Researcher: The target is a DUF317 domain-containing protein from Catenulispora, possibly a single domain of it. The site is a surface of strands and neighbouring loops, and the binder is a nanobody, numbered sequentially along its chain.

Target: MNPTPTAPPETGGLTESLTARGWIHTKPMSLDPQWRSVRESLEDPDGRLHLDAAVYPDGHLVAHLSAEATRSAAGGLITPGWMADLSEWPREAILAAITAATAEPEPDLPDTLKQAGWEQLADIRQAGRLLERSWTSPDGSASLTWAPADDHDLGGWGVIREIDGERLEANASQHTPPAILTALALTAANTTE

Starting nanobody: QVKLQQSGGGLVQPGGSLRLSCAASESIRFNQAMGWYRQAPGNQRELVATIVSSKLSLYADSVKGRFTISRDNAKNTVYLQMNNLEPGDTAVYYCNLNDDYFDDDAEQYWGQGTQVTVSS

Here is the predicted structure of the unmutated complex.
Amino acid sequence: MNPTPTAPPETGGLTESLTARGWIHTKPMSLDPQWRSVRESLEDPDGRLHLDAAVYPDGHLVAHLSAEATRSAAGGLITPGWMADLSEWPREAILAAITAATAEPEPDLPDTLKQAGWEQLADIRQAGRLLERSWTSPDGSASLTWAPADDHDLGGWGVIREIDGERLEANASQHTPPAILTALALTAANTTE
Amino acid sequence: QVKLQQSGGGLVQPGGSLRLSCAASESIRFNQAMGWYRQAPGNQRELVATIVSSKLSLYADSVKGRFTISRDNAKNTVYLQMNNLEPGDTAVYYCNLNDDYFDDDAEQYWGQGTQVTVSS
Repeated sequence: MNPTPTAPPETGGLTESLTARGWIHTKPMSLDPQWRSVRESLEDPDGRLHLDAAVYPDGHLVAHLSAEATRSAAGGLITPGWMADLSEWPREAILAAITAATAEPEPDLPDTLKQAGWEQLADIRQAGRLLERSWTSPDGSASLTWAPADDHDLGGWGVIREIDGERLEANASQHTPPAILTALALTAANTTE
Repeated sequence: QVKLQQSGGGLVQPGGSLRLSCAASESIRFNQAMGWYRQAPGNQRELVATIVSSKLSLYADSVKGRFTISRDNAKNTVYLQMNNLEPGDTAVYYCNLNDDYFDDDAEQYWGQGTQVTVSS
């Protein structure tokens, strides 16, 4: 009987899981000469989604999930680009978010949160203009916030969860698929990765 | 083309504190890193501290525990709080923006530099 291979890595199995799903490295793995972080960049089989990940010697994880804008031959925008910062989240939660980003059909975010017992709070407005929309979990340990872009802020999404006494935050740009945010908000996870 | 405008610096006694600021002319993307380098006369420019992913602060060993880097996203500004300064911290400090810290060939943008002098 062959021994089970020791799981490498650097990303706690995150990128191995993605390569098993047909994701490919877009450039060779690299070592940051200053910080000694191991860096990987991958894209999904369709070339639409990208993951950039870095694991530091002390175990910190930087992880960015993104999609580029797609444009017609004339240059007109077809789909907007987006980026989500998933750094420091448990690998299982990051994988769930990636799975959600590729799932069809995309779930309706308010309905998904309501079915999980979350409450939508009153919108924050100034002079009739929406500044912030948010939801809170039933036990108050998590929140999801969306803010539109304006002249001063890029807006976007924020997710905050408390897991095992640790506060986790994710931020994502305006056009990030809501399924990613609900996966981060709802997926069972712990901070002991 | 992003521009970096520095402020702060000056002369301080050993044990003193200073705060450096660096404002970027554009909003900073998640894959960009902002940080601080310093260069003393006769030395190469060396990395002091950087913020990666707006959440992870990294420090050179020589400044750990004494310097704190932070970021105000609303102002596109990064700060370096320097406490318990020593004469060995005397240098010109440069703000840096790395356009993509996952790409070794990414563009680097630099502030104008500010002098920090630690002497009695």

How do they meet?

Modeller: Every structure and effect here is a prediction, with no binding measurements behind it. The binder's CDR1 lies near target Met83 and Leu154, CDR2 spans target Trp35 to Ser87, and CDR3 reaches the strands carrying target Arg39 and Asp52. Binder Asp104 forms a salt bridge with that arginine.

Researcher: The first trial is p.Asp103Arg, in CDR3. What happens?

Modeller: The mutation is predicted to be tolerated, with essentially unchanged rank. Aspartate and arginine both only graze target Lys27, which may explain why reversing the charge matters so little. The starting design remains the parent sequence.

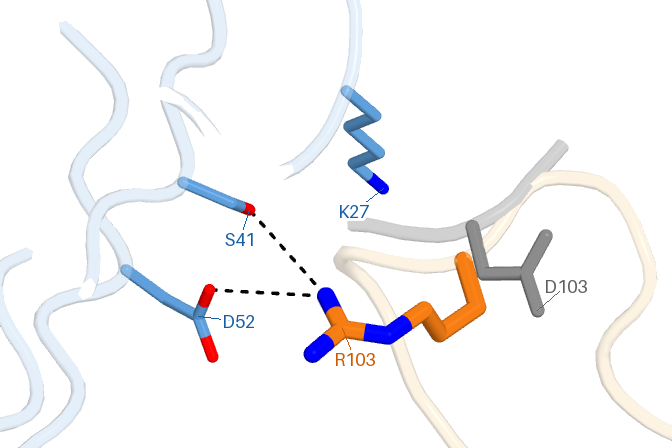
Binder p.Asp103Arg near target Lys27, Ser41 and Asp52, with the old side chain gray, the new one orange and target residues blue. Here and below, any dashes link polar atoms that lie close in one sampled model; only those that persist from model to model count as bonds in the text.

Researcher: What about p.Phe30Tyr/p.Phe102Glu?

Modeller: It ranks lower. In CDR1, binder Phe30 rests against target Met83, Asp85, Asn171 and Ala172. In CDR3, Phe102 lies across target Arg39, Asp52, Ala53, Ala54 and Val62, while its backbone hydrogen-bonds to Lys27. The variant docks differently, with Tyr30 by the target loop around His152 and Glu102 by target Pro80 and His175. A carboxylate seems ill suited to a partly nonpolar patch containing an aspartate, but either mutation could cause the move.

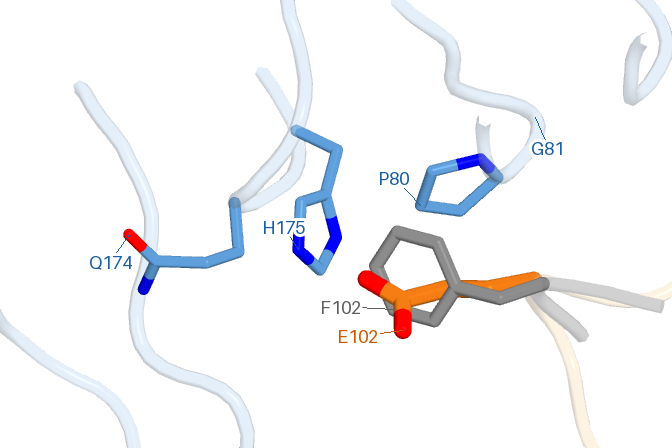
Binder p.Phe102Glu with target Pro80, Gly81, Gln174 and His175, the two binders superposed.

Researcher: How does p.Ser27Gly/p.Ser53Arg fare?

Modeller: The modelled interaction gets much weaker. Binder Ser27, in CDR1, touches target Leu154, whereas glycine makes no lasting contact. Ser53, in CDR2, hydrogen-bonds to target His64, Asp85 and Ser87. Arginine trades those bonds for a salt bridge to Asp85 and may be too bulky here, though the two mutations cannot be separated.

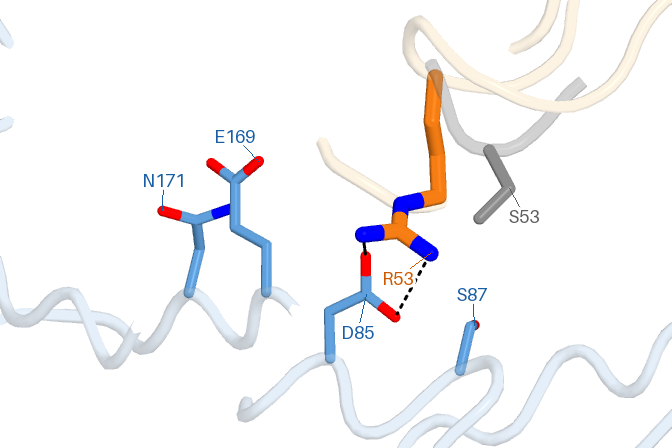
Binder p.Ser53Arg with target Asp85, Ser87, Glu169 and Asn171, the two binders superposed.

Researcher: And p.Lys55Ile/p.Phe102Lys?

Modeller: That ranks far worse. Binder Lys55, in CDR2, hydrogen-bonds to the backbone of target Ser87 and Glu169, which an isoleucine side chain cannot do. Lysine at 102 would replace a ring with a positive charge near target Arg39. The variant has no reliable placement, so these explanations rest on the old contacts.

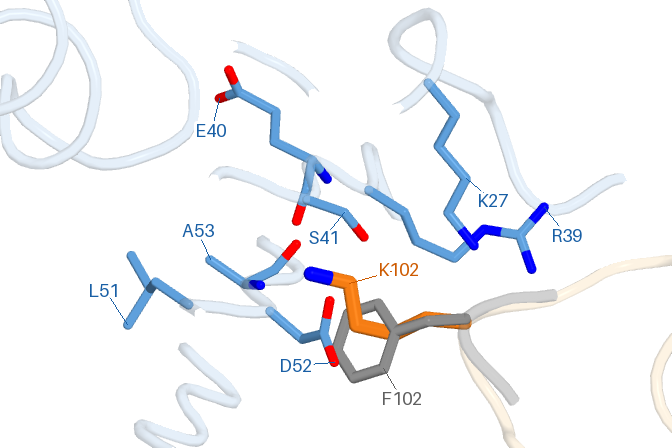
Binder p.Phe102Lys overlaid on the parent pose, with target Lys27, Arg39, Asp52 and Ala53.

Researcher: What does p.Lys55Arg do by itself?

Modeller: It ranks about level, so the parent sequence stays. Arginine bonds to the backbone of target Arg167 and Glu169, touches Leu168 and adds a salt bridge to Glu169. Meanwhile binder Asn31 gains hydrogen bonds and binder Ser53 loses its own, so gains and losses may cancel.

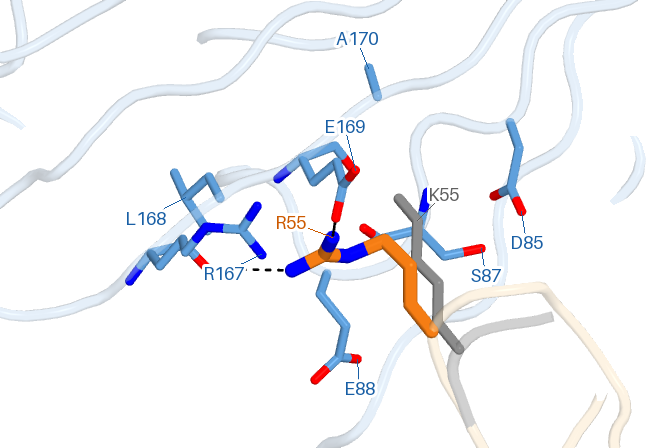
Binder p.Lys55Arg with target Ser87, Arg167, Leu168 and Glu169.

Researcher: What is the outcome for p.Tyr59Ile/p.Phe102His?

Modeller: The pair is predicted to be severely damaging, and its docking is uncertain. Binder Tyr59, in CDR2, only brushes target Trp35, so it has little direct contact to lose, though it may support the nanobody's structure. Histidine keeps a ring at 102, but a smaller, more polar one that may suit target Ala54 and Val62 poorly.

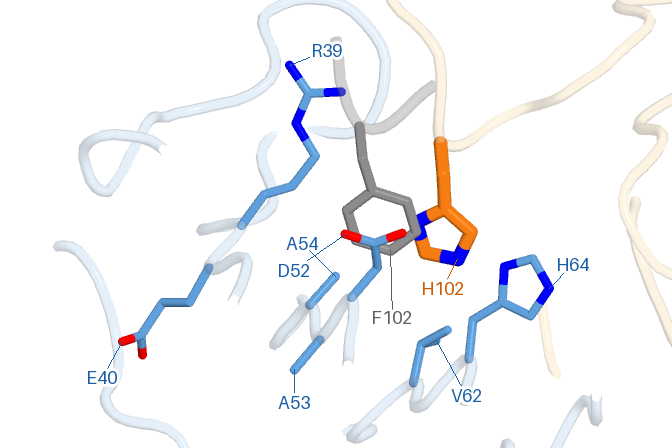
Binder p.Phe102His with target Arg39, Asp52, Ala54 and Val62.

Researcher: And p.Leu56Asn/p.Phe102Leu?

Modeller: This ranks far lower too, with no dependable pose. Binder Leu56, in CDR2, leans against the rings of target Tyr56 and His60, and asparagine offers them less nonpolar surface. Leucine at 102 is hydrophobic but lacks a flat face. Either loss could be responsible.

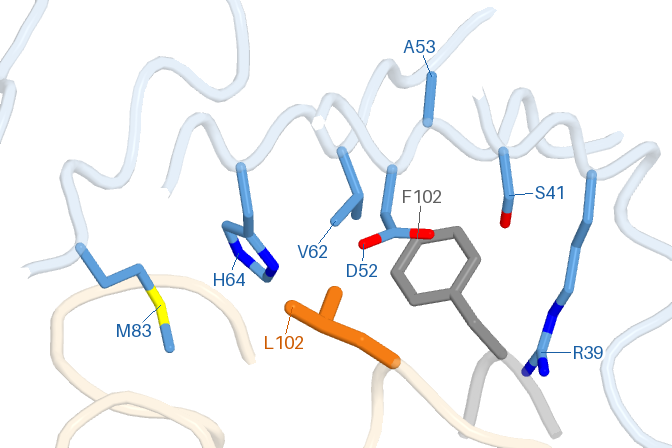
Binder p.Phe102Leu with target Arg39, Asp52, Ala53 and Val62.

Researcher: What about p.Phe102Ile alone?

Modeller: The modelled interaction becomes far weaker, and the binder again lacks a convincing placement. This isolates position 102 and shows that hydrophobicity is not enough. I infer that the broad phenyl ring fits the surface from target Arg39 to Val62 in a way a branched chain cannot.

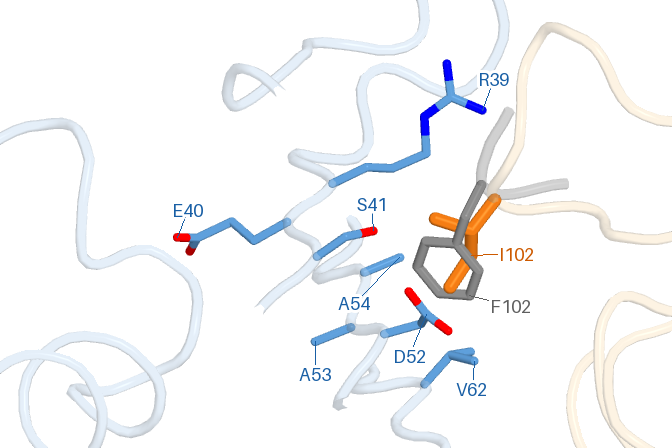
Binder p.Phe102Ile with target Arg39, Asp52, Ala53, Ala54 and Val62.

Researcher: How does p.Ser53Val/p.Leu58Ile compare?

Modeller: It ranks much worse, without a trustworthy pose. Valine lacks the hydroxyl that binder Ser53 offers target His64, Asp85 and Ser87. Binder Leu58, in CDR2, nestles against target Trp35 and Tyr56, and isoleucine's branch nearer the backbone might spoil that fit. Their separate effects are unknown.

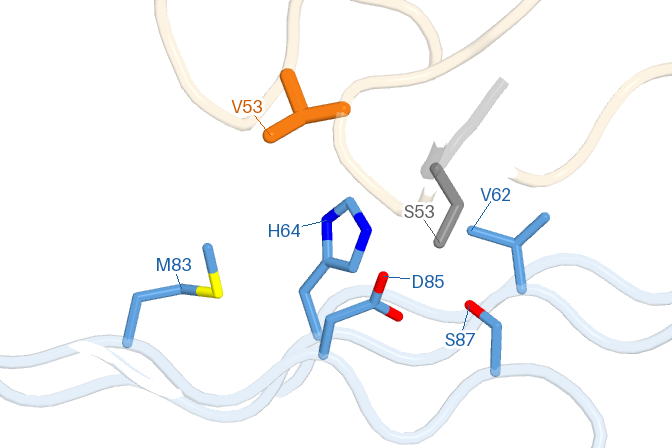
Binder p.Ser53Val with target Val62, His64, Asp85 and Ser87.

Researcher: What comes of p.Phe30Leu?

Modeller: It ranks higher and becomes the parent sequence. Leucine keeps target Met83 and Asp85 as neighbours, leaves Asn171 and Ala172, and reaches His64. Binder Asn31 now hydrogen-bonds to target Asp52 and His64, while binder Tyr101 gives up target Val62 and His64 and bonds to Asp32. The smaller hydrophobic side chain may let CDR1 and CDR3 settle more comfortably.

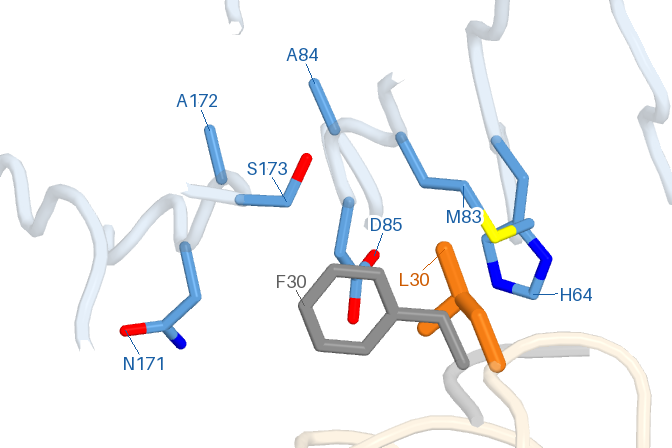
Binder p.Phe30Leu with target His64, Met83, Asp85, Asn171 and Ala172.

Researcher: On that background, what does p.Ser54Pro/p.Leu58Pro do?

Modeller: It is predicted to be damaging. Binder Ser54 hydrogen-bonds to target Asp85, which proline scarcely reaches. Pro58 still meets target Trp35 but loses target Tyr56. Two prolines also constrain the CDR2 backbone, so both loop shape and lost contacts could contribute.

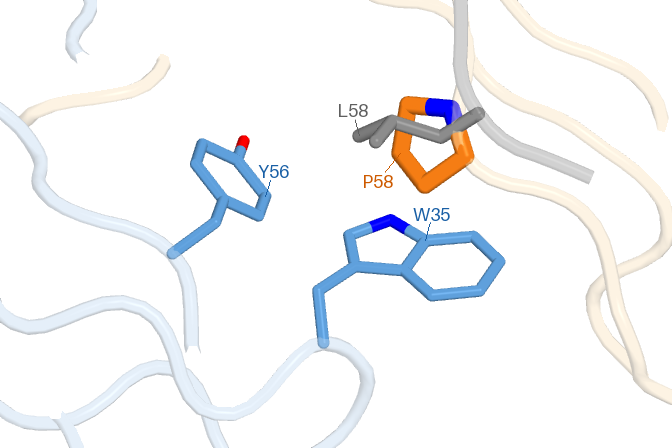
Binder p.Leu58Pro with target Trp35 and Tyr56.

Researcher: And p.Leu30Val/p.Phe102Met?

Modeller: The rank drops a long way. Binder Val30 keeps target His64 and Met83 but loses Asp85, and binder Asn31 loses its bonds to target Asp52 and His64. Met102 retains the backbone bond to target Lys27 and much of the ring's neighbourhood, exchanging Ala54 for Glu40. A flexible chain may replace the ring poorly, although valine could share the blame.

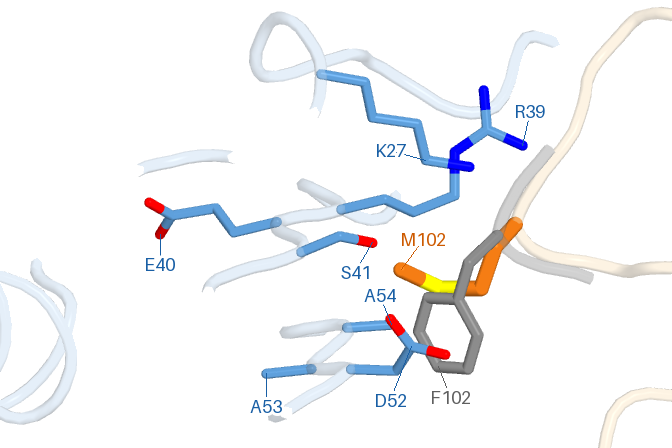
Binder p.Phe102Met with target Lys27, Arg39, Glu40, Asp52 and Ala54.

Researcher: What happens with p.Asn31Gly/p.Tyr101Phe?

Modeller: It is predicted to be tolerated, with no real gain, and is not carried forward. Glycine in CDR1 gives up the bonds to target Asp52 and His64. Phenylalanine in CDR3 loses the tyrosine's bonds to target Asp32, Ser37 and Tyr56, but keeps a backbone bond to Arg39 and meets Val62. Those polar contacts look dispensable, or new nonpolar ones make up for them.

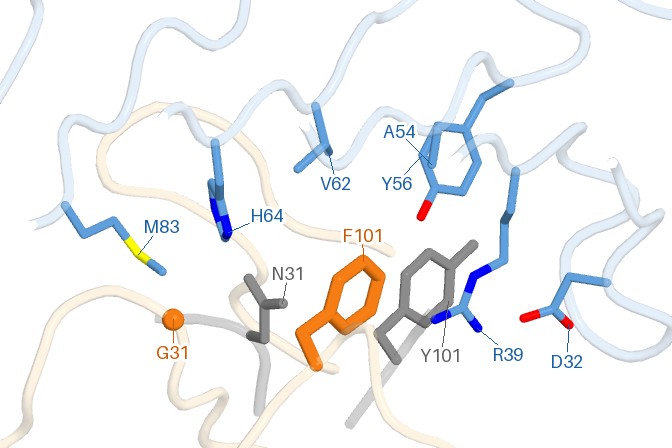
Binder p.Asn31Gly/p.Tyr101Phe with target Asp32, Arg39, Tyr56, Val62, His64 and Met83.

Researcher: How about p.Leu56Tyr/p.Tyr101Met?

Modeller: The modelled interaction gets stronger, making this the new parent sequence. Binder Tyr56 keeps leucine's contacts with target Tyr56 and His60, and also touches and hydrogen-bonds to target Asp58. Met101 drops the old tyrosine's hydrogen bonds and lies against target His64. In CDR1, Ser27 gains target Leu154 and a bond to the His152 backbone. This trial cannot divide the credit between the mutations.

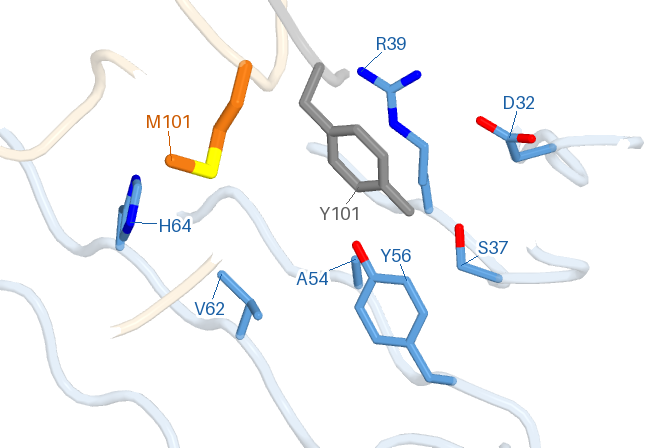
Binder p.Tyr101Met with target Asp32, Ser37, Arg39, Tyr56 and His64.

Researcher: And p.Tyr56Phe in that binder?

Modeller: It ranks worse. Phenylalanine still meets target Tyr56 and His60 and adds Val62 and Glu88, but it loses Asp58. Since only the hydroxyl is removed, its hydrogen bond to target Asp58 probably matters more than the extra packing.

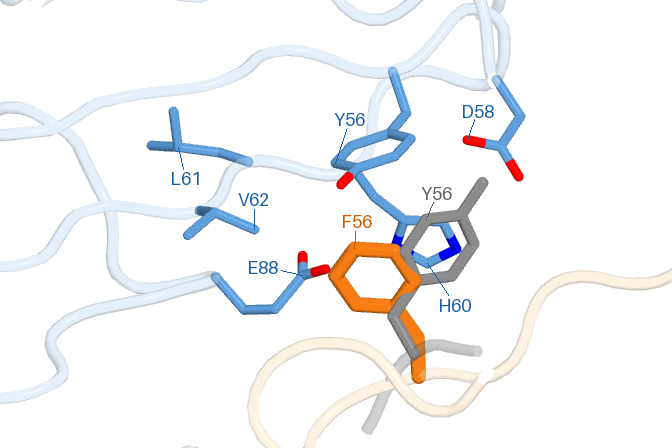
Binder p.Tyr56Phe with target Tyr56, Asp58, His60, Val62 and Glu88.

Researcher: Which design comes out best overall?

Modeller: The one carrying p.Phe30Leu/p.Leu56Tyr/p.Tyr101Met. It ranks far higher than the start, and its interface is predicted with confidence.

Final nanobody: QVKLQQSGGGLVQPGGSLRLSCAASESIRLNQAMGWYRQAPGNQRELVATIVSSKYSLYADSVKGRFTISRDNAKNTVYLQMNNLEPGDTAVYYCNLNDDMFDDDAEQYWGQGTQVTVSS

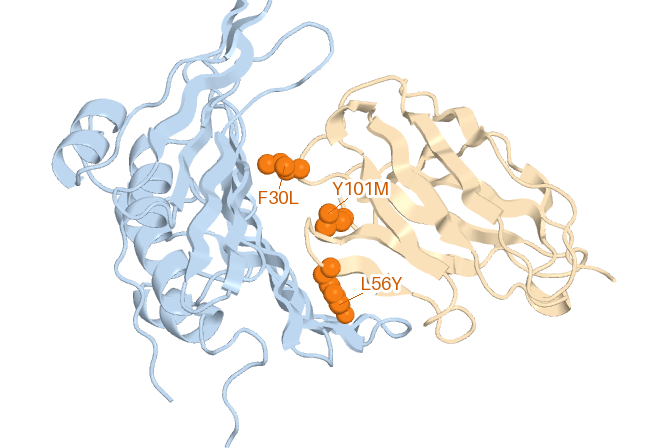
The whole final complex, with the target pale blue, the binder pale orange and side chains that differ from the start as orange spheres.

Researcher: So what does this target want from a binder?

Modeller: The predictions favor phenylalanine at binder position 102, across target Asp52 to Ala54, Val62 and His64. Every variant replacing it ranks lower, although only isoleucine is tried alone. They favor tyrosine at 56, offering a ring to target Tyr56 and His60 and a hydroxyl to Asp58, and leucine over phenylalanine at 30, beside target Met83.

Binder Leu47 and Leu58 against target Trp35, and the salt bridge from Asp104 to target Arg39, persist in the final model, though none is tested alone. There seems to be more freedom at 101, where methionine sits against target His64, and arginine is tolerated at 55 and 103 in the starting design. The predictions argue against losing the phenyl ring at 102 or the hydroxyl at 56. More tentatively, since the evidence comes from paired mutations, they also disfavor replacing Ser53 or Leu58 and putting prolines into CDR2.